Mutations in a minibinder designed against ribosomal protein uS11

The target was small ribosomal subunit protein uS11 from Phocaeicola vulgatus.

Target sequence: MAKKTVAAKKRNVKVDANGQLHVHSSFNNIIVSLANSEGQIISWSSAGKMGFRGSKKNTPYAAQMAAQDCAKVAFDLGLRKVKAYVKGPGNGRESAIRTVHGAGIEVTEIIDVTPLPHNGCRPPKRRRV

Starting binder sequence: SISEEADQELMDFVQVFLESENLKGYMYMIERILNDYLEMGASRSGFIKARERLKKSKKGKDEHSQEFMEILQKFIDFVAQ

Predicted structure:
């Protein structure tokens, strides 16, 4: 079975010891990204990428798996310390942060960037699972 | 279906991108991220819906959103083969 992918453009990204952790959680998913100090994303994962489906994506275990996958790549690239920016109300935020720390990347701050409700903006679609 | 799940994952990522304070940051990995969704089973229509979501968004005129849409077009064309 042939594996088909689109050719990726080479992008020069500097990875130093300090960077950023971004955790985006919702009732239906968690997406974890690690970035260098300039905000360039160097590693990403999600509950769906780890094979979780439906309501299982909104669990601490799914968050742990996504964070572990993301952190392993970034650690190997040289990342060692991050500020964590967490967004959304989901159940996996703490699990993701603890897992990144357990992978050897120190979380030095936790900053909640969850915005106020978007009554005057495009409302999110409701999801039924 | 596997395709519906992957298409939803792609749309969740588009929402993360649009809510980001640093749209540029994701552009450094965007093809790798989209290839991951392709391998998860995202359909041609899923990539089309992602492009349309970006186009209709408040940030649709942003240069990084437009680059993301151009890259999405590559994936749309790729899956049509």
């Amino acid at each position: 079975m042939a594996k088909k992918t689109v050719a990726a453009k080479k992008r020069n990204v500097k990875v130093d010891a300090n960077g950023q952790l971004h955790v985006h959680s919702s009732f239906n998913n968690i997406i974890v990204s690690l970035a260098n100090s300039e905000g360039q994303i160097i590693s990403w994962s999600s509950a769906g990428k780890m094979g979780f489906r439906g309501s299982k994506k909104n669990t601490p275990y799914a968050a742990q798996m996504a964070a572990q996958d993301c952190a392993k790549v970034a650690f190997d690239l040289g990342l060692r310390k991050v500020k964590a920016y967490v967004k959304g109300p989901g159940n996996g935020r703490e699990s993701a942060i603890r897992t990144v720390h357990g992978a050897g990347i120190e979380v030095t701050e936790i900053i909640d960037v969850t915005p106020l409700p978007h009554n005057g903006c495009r409302p999110p679609k409701r999801r039924r699972v | 279906s596997i395709s519906e799940e992957a298409d939803q994952e792609l749309m969740d990522f588009v929402q993360v991108f649009l809510e980001s304070e640093n749209l540029k940051g994701y552009m450094y990995m965007i093809e790798r991220i989209l290839n991951d969704y392709l391998e998860m089973g995202a359909s041609r229509s899923g990539f089309i819906k992602a492009r349309e979501r970006l186009k209709k968004s408040k940030k649709g005129k942003d240069e990084h959103s437009q680059e993301f849409m151009e890259i999405l077009q590559k994936f749309i064309d790729f899956v049509a083969q």

All structures and outcomes reported here were computed from models of the binding interface, and none was measured.

Ser3Ala was predicted to make no difference to binding. Near the start of the binder's first helix, neither serine nor alanine kept a steady contact with the target, so the hydroxyl had no interface role to lose. The starting binder remained the best design so far.

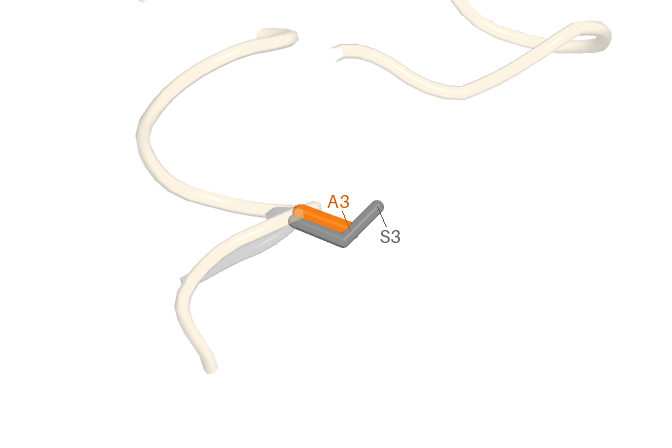
Ser3Ala, with no target residue near enough to draw; close-ups show old side chains in gray, new ones in orange and target residues in blue. These views use one predicted model apiece and draw its polar contacts as dashes; the text counts only contacts that most of the models share.

For Glu9Asp with Glu39Lys, the prediction was enhanced binding. In the first helix, the shorter Asp9 kept the hydrogen bond to target Asn29 and the salt bridge to target Lys57, but gave up contacts with target Ser46 and Gly48. In the second helix, Lys39 only grazed target Thr5, against which the glutamate had packed. Elsewhere, binder Ile2 met target Arg53, binder Glu5 bonded to the backbone of target Gly54, and binder Glu19 paired with target Lys87. The shorter acid may have let the first helix settle more favorably, although the mutations were not separated. Both were carried forward.

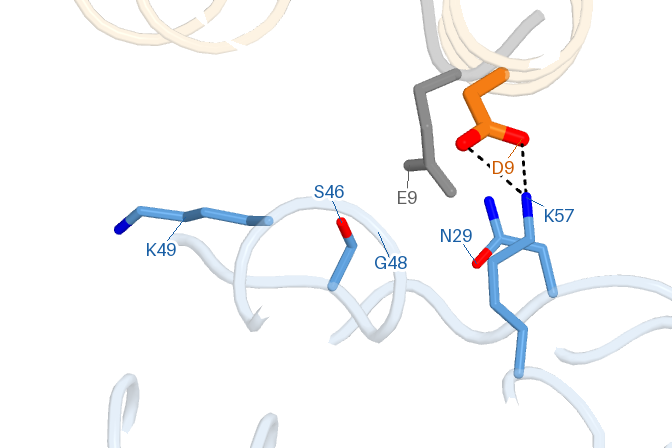
Glu9Asp with target Asn29, Ser46, Gly48, Lys49 and Lys57.

With Asp9Ala, Asp12Trp and Ile30Thr, predicted binding was far worse. Ala9 could make neither the hydrogen bond to target Asn29 nor the salt bridge to target Lys57. Trp12 spread across target His24 to Ser26 and Asn29 to Ile31, while Thr30 lost a faint contact with target Arg11. The added bulk apparently could not compensate for removing two acids from the first helix, and may itself have been disruptive.

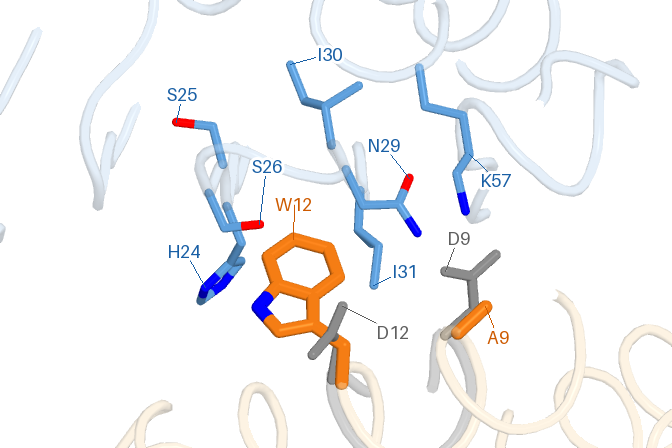
Asp12Trp and Asp9Ala with target His24, Ser26, Asn29, Ile31 and Lys57.

The mutant bearing Asp12Ser and Glu19Pro was expected to engage the target less tightly than the best design so far. Ser12, like the aspartate, only brushed target Asn29. Pro19 lost the salt bridge to target Lys87 and, lacking a backbone NH, may also have distorted the end of the first helix.

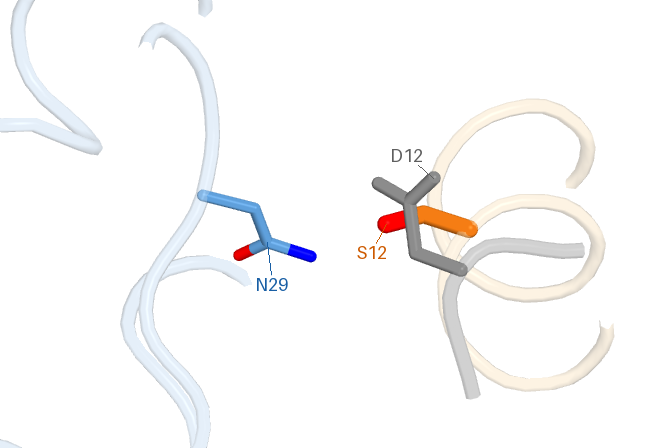
Ser12 replacing the binder's Asp12, beside target Asn29.

Ser65Val left modelled binding essentially unchanged. Neither side chain made steady contact with the target from this position in the fourth helix, and the few contacts that shifted elsewhere had no net effect. The mutation was not kept.

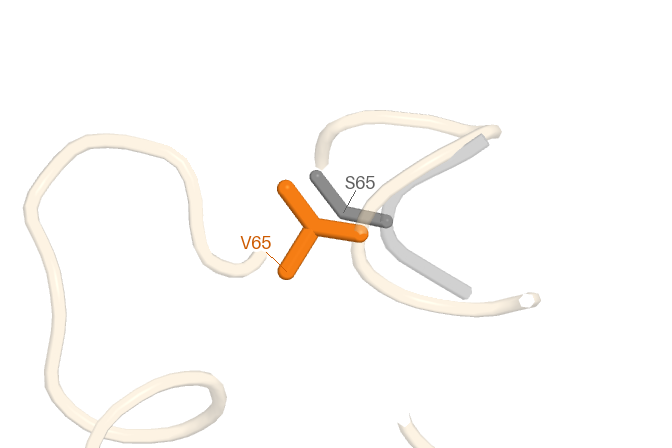
Ser65Val, with no target residue close enough to be shown.

The prediction for Phe13Ile was reduced binding. In the first helix, isoleucine packed against target Ile31, which phenylalanine had only skimmed, so the contacts did not explain the loss. The aromatic ring may have supported the binder's own fold better than a β-branched side chain could.

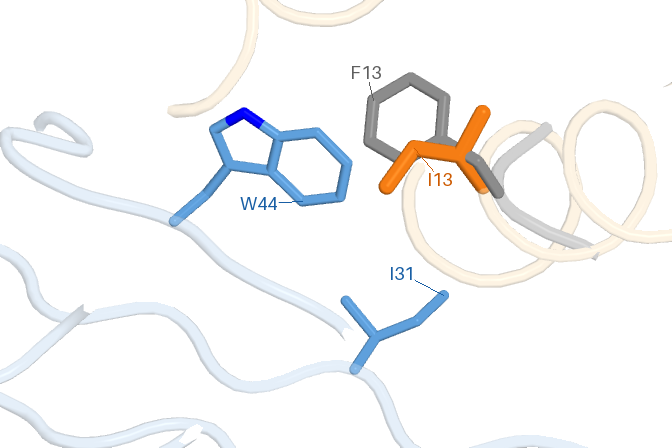
Phe13Ile with target Ile31 and Trp44.

Under Val16Tyr, Asn22Ser and Phe78Trp, modelled binding was worse. Tyr16 lay against target His24, as valine had. Ser22, in the loop after the first helix, lost the hydrogen bond to the backbone of target Glu38. In the fourth helix, Trp78 retained target Lys4 and Val6 but lost Thr5. The larger aromatics thus gained no new partners, although no single mutation could be blamed.

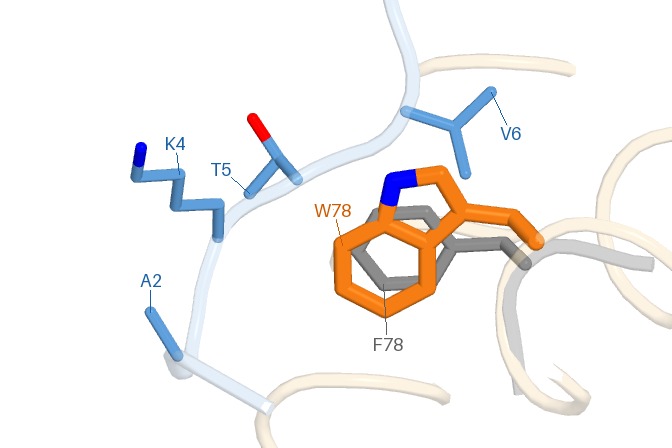
Phe78Trp with target Ala2, Lys4, Thr5 and Val6.

The binder carrying Asp9Trp and Met27Tyr was predicted to hold the target far less tightly than the best design so far. Trp9 packed on target Gly48 and Lys57 but lost the hydrogen bond and the salt bridge, and binder Glu5 also lost its bridge to that lysine. In the second helix, Tyr27 packed on target Arg11 in place of a backbone hydrogen bond. As with Ala9, the result suggested that this polar, positively charged patch favored an acid.

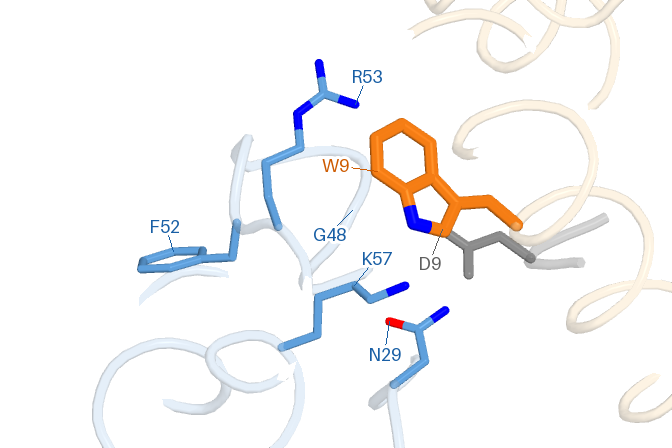
Asp9Trp with target Asn29, Gly48, Phe52, Arg53 and Lys57.

Together, Glu5Gly, Tyr28Lys and Asn35Lys were expected to impair binding. Gly5 gave up the packing on target Arg53 and the bonds to target Gly54 and Lys57. In the second helix, Lys28 lost the tyrosine's packing on target Val13 and its hydrogen bond to target Gln40. Lys35 lost contact with target Thr5 and Val6, including a backbone hydrogen bond. Three anchors went at once, and the added positive charge may have been unwelcome near the target's lysine-rich N-terminal segment.

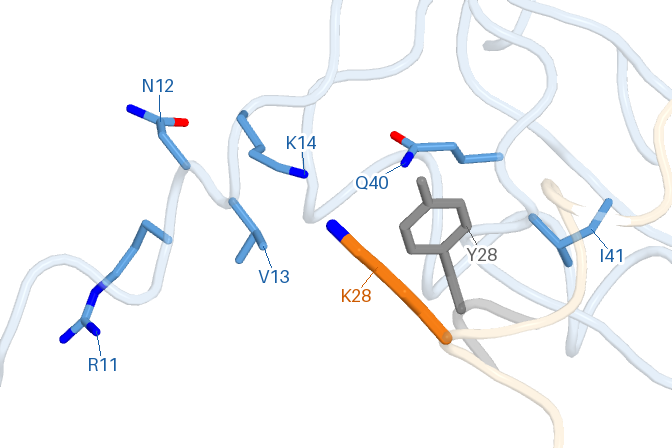
Tyr28Lys with target Arg11, Val13, Gln40 and Ile41.

For Glu67Asp, the models indicated essentially no effect on binding. The shorter acid no longer reached from the fourth helix to target Arg11, while binder Tyr28 gained packing on that arginine. The salt bridge therefore seemed dispensable or readily offset. Glu67 was retained.

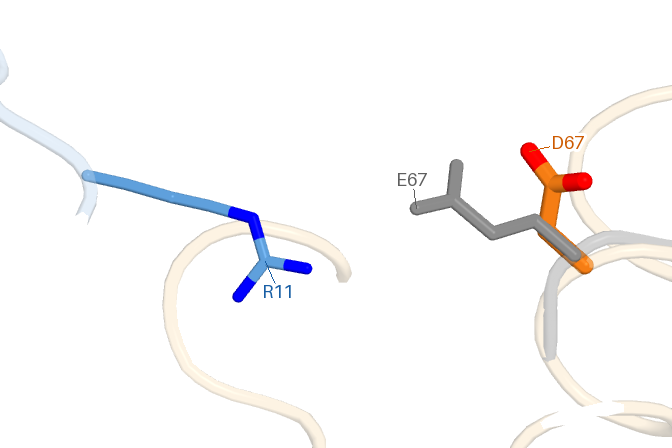
Glu67Asp beside target Arg11.

With Met27Tyr and Glu31Gln in the second helix, computed binding was worse. Tyr27 lost the backbone hydrogen bond to target Arg11 and only grazed target Lys9. Gln31 still packed on target Ala8, but exchanged the salt bridge to target Arg11 for a hydrogen bond to the backbone of target Ala7. Binder Tyr28 also lost its bond to target Gln40. A looser hold around the arginine was a plausible cause.

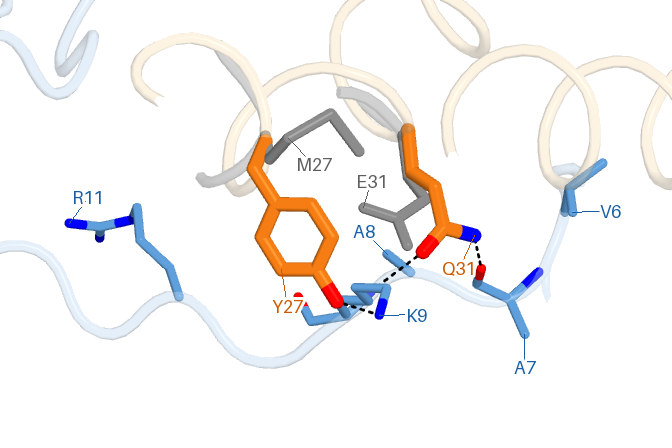
Glu31Gln and Met27Tyr with target Ala7, Ala8, Lys9 and Arg11.

The Gly25Ser mutant was expected to engage the target about as tightly as the best design so far. At the start of the second helix, serine preserved the backbone-to-backbone hydrogen bond with target Ile41 and added a bond to the backbone of target Gly39. A small side chain was evidently tolerated, but the extra bond brought no clear gain, and Gly25 stayed.

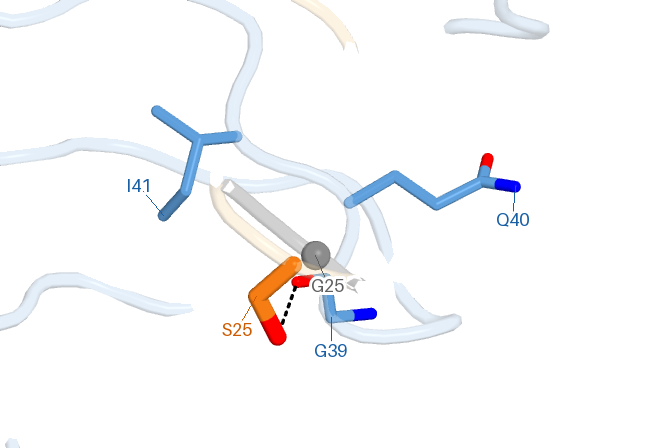
Gly25Ser with target Gly39, Gln40 and Ile41.

Glu31Asp was predicted to improve binding. Asp31 kept the packing on target Ala8 but lost the salt bridge to target Arg11, so its own contacts did not explain the gain. Elsewhere, binder Asp9 bonded to target Ser46, binder Val16 packed on target Ile31, and binder Tyr28 packed on target Arg11, although contacts from binder Ile2 and Asp36 were lost. The shorter side chain may have allowed a better overall fit while preserving negative charge. This mutant became the best design so far.

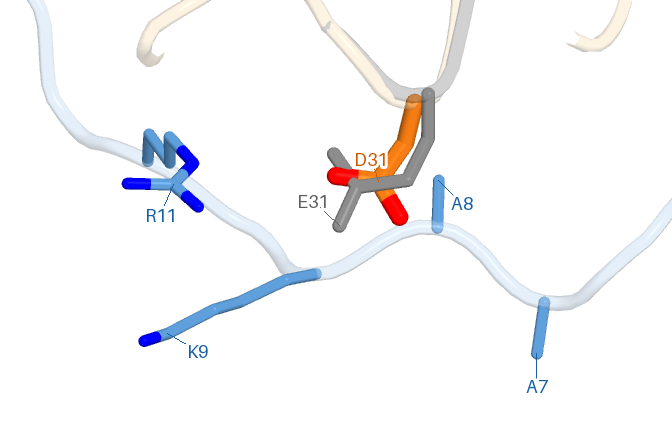
Glu31Asp with target Ala7, Ala8, Lys9 and Arg11.

The prediction for Tyr28Thr, Asp31Gln and Met40Asp, all in the second helix, was greatly reduced binding. Thr28 still touched target Val13 and Gln40, but lost the packing on target Arg11 and bonded to the backbone of target Ile41 instead of to Gln40. Gln31 added hydrogen bonds to the backbone of target Ala7 and Lys9. Asp40 lost the methionine's packing on target Gly48 and Lys49 and formed no salt bridge. The new bonds apparently could not replace two large packing side chains and a charge.

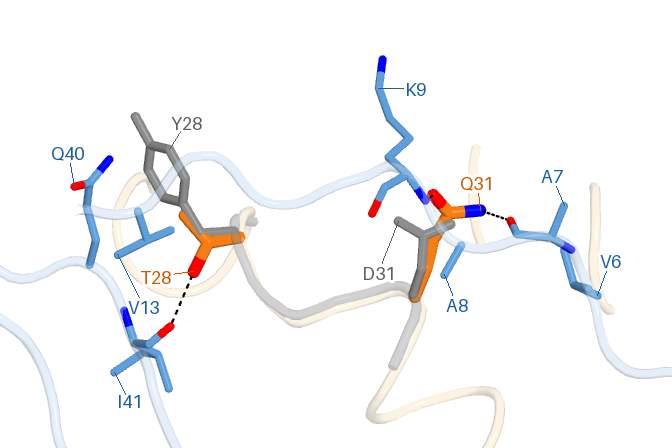
Tyr28Thr and Asp31Gln with target Ala7, Ala8, Lys9, Val13, Gln40 and Ile41.

Under the reversion Lys39Glu, predicted binding was unaffected. Lys39 had no steady partner, whereas glutamate formed a salt bridge with target Lys3, perhaps too exposed to contribute much. This indifference suggested that Glu9Asp had driven the earlier paired gain, although the background now differed. Lys39 was kept.

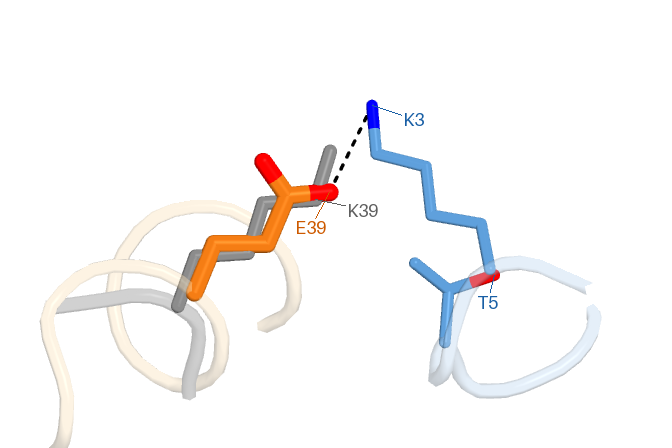
Lys39Glu with target Lys3 and Thr5.

The binder bearing Asp12Ile was predicted to engage the target less tightly than the best design so far. Isoleucine lost the hydrogen bond to target Asn29 and only brushed target Ser26, Asn28, Asn29 and Ile31. Binder Asp9 also lost its bond to target Ser46, and binder Val16 its packing on target Ile31. This largely polar patch appeared to prefer aspartate, consistent with the mutants containing Trp12 or Ser12.

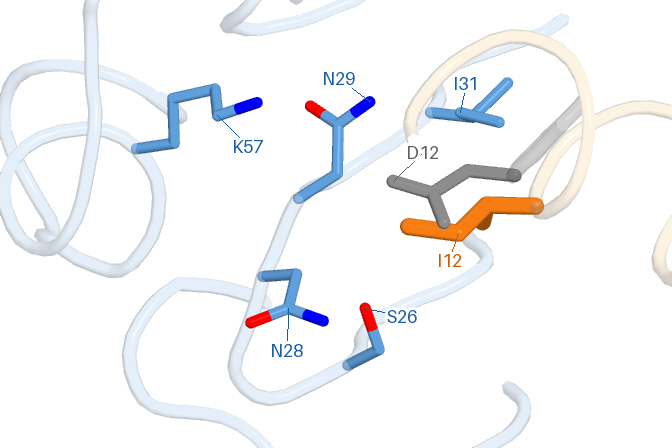
Asp12Ile with target Ser26, Asn28, Asn29, Ile31 and Lys57.

Tyr37Phe made no appreciable difference to computed binding. Both rings packed from the second helix against target Trp44, suggesting that the hydroxyl contributed little. Tyr37 was retained.

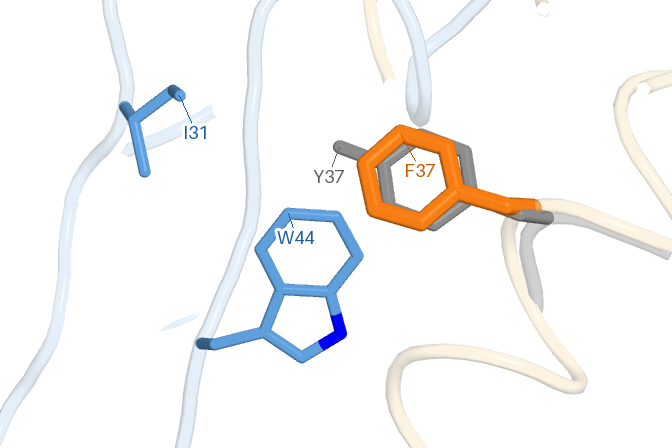
Tyr37Phe with target Ile31 and Trp44.

For Met29Ala, Lys56Arg and His64Asp, the models indicated enhanced binding. In the second helix, Ala29 kept the packing on target Ile41 but gave up target Ile42 and Ser43. Binder Arg32 gained a hydrogen bond to the backbone of target Ile42, possibly using space vacated by the methionine, and binder Glu67 paired with target Lys9. Positions 56 and 64, in the third and fourth helices, had no steady target contact before or after, although Asp64 may have complemented the target's positive charge from a distance. The contributions were not separated, and all three mutations were kept.

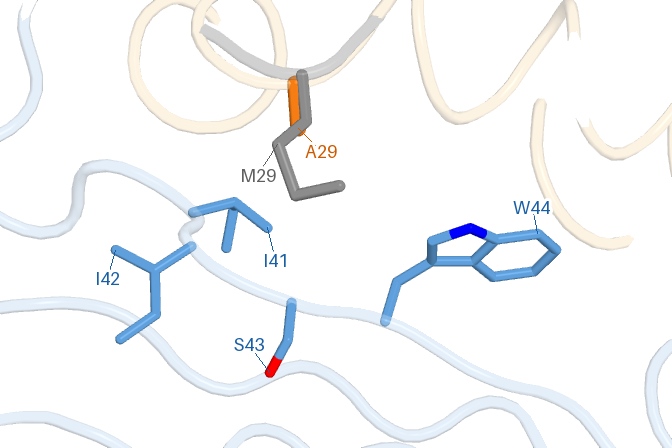
Met29Ala with target Ile41, Ile42, Ser43 and Trp44.

This mutant was the best design overall, combining Glu9Asp, Met29Ala, Glu31Asp, Glu39Lys, Lys56Arg and His64Asp. Its predicted binding was far better than that of the starting binder, and its interface was modelled with confidence. In this model, binder Asp31 also formed a salt bridge with target Arg11.

Final binder sequence: SISEEADQDLMDFVQVFLESENLKGYMYAIDRILNDYLKMGASRSGFIKARERLKRSKKGKDEDSQEFMEILQKFIDFVAQ

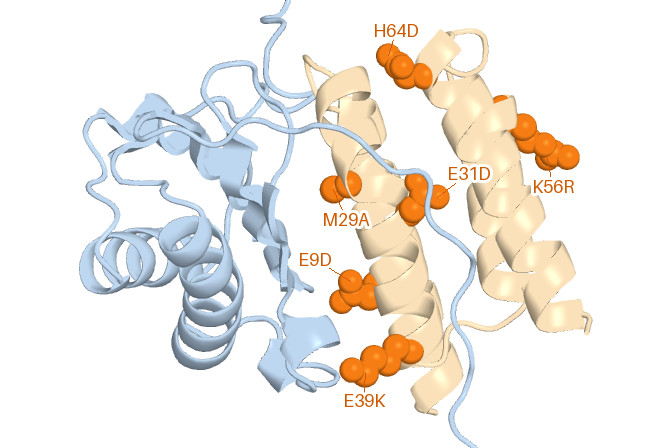
The whole final complex, with the target in pale blue, the binder in pale orange and side chains that differ from the start as orange spheres.

Overall, the predictions favored acids on the binder's first helix: Glu5 and Asp9 facing target Lys57, and Asp9 and Asp12 bonding to target Asn29. They also favored aspartate over glutamate at binder position 31, beside target Ala8 and Arg11. The second helix carried much of the remaining interface, with a small residue at 25 and Tyr26 against target Ile41, Tyr28 on target Val13 and Gln40, and Asn35 bonding to the backbone of target Val6. Binder Ile33, Asp36 and an aromatic ring at 37 met target Trp44, while binder Met40 covered target Gly48 and Lys49. Binder Phe75 and Phe78 packed on the target's N-terminal segment.

The predictions argued against hydrophobic replacements at binder positions 9 and 12 and against isoleucine at 13. Proline at 19, tyrosine at 27, glutamine at 31, loss of the ring at 28 and aspartate at 40 were also disfavored, though only in combination with other mutations. Single changes at positions 3, 39, 65 and 67 mattered little, and an added contact did not by itself ensure better predicted binding.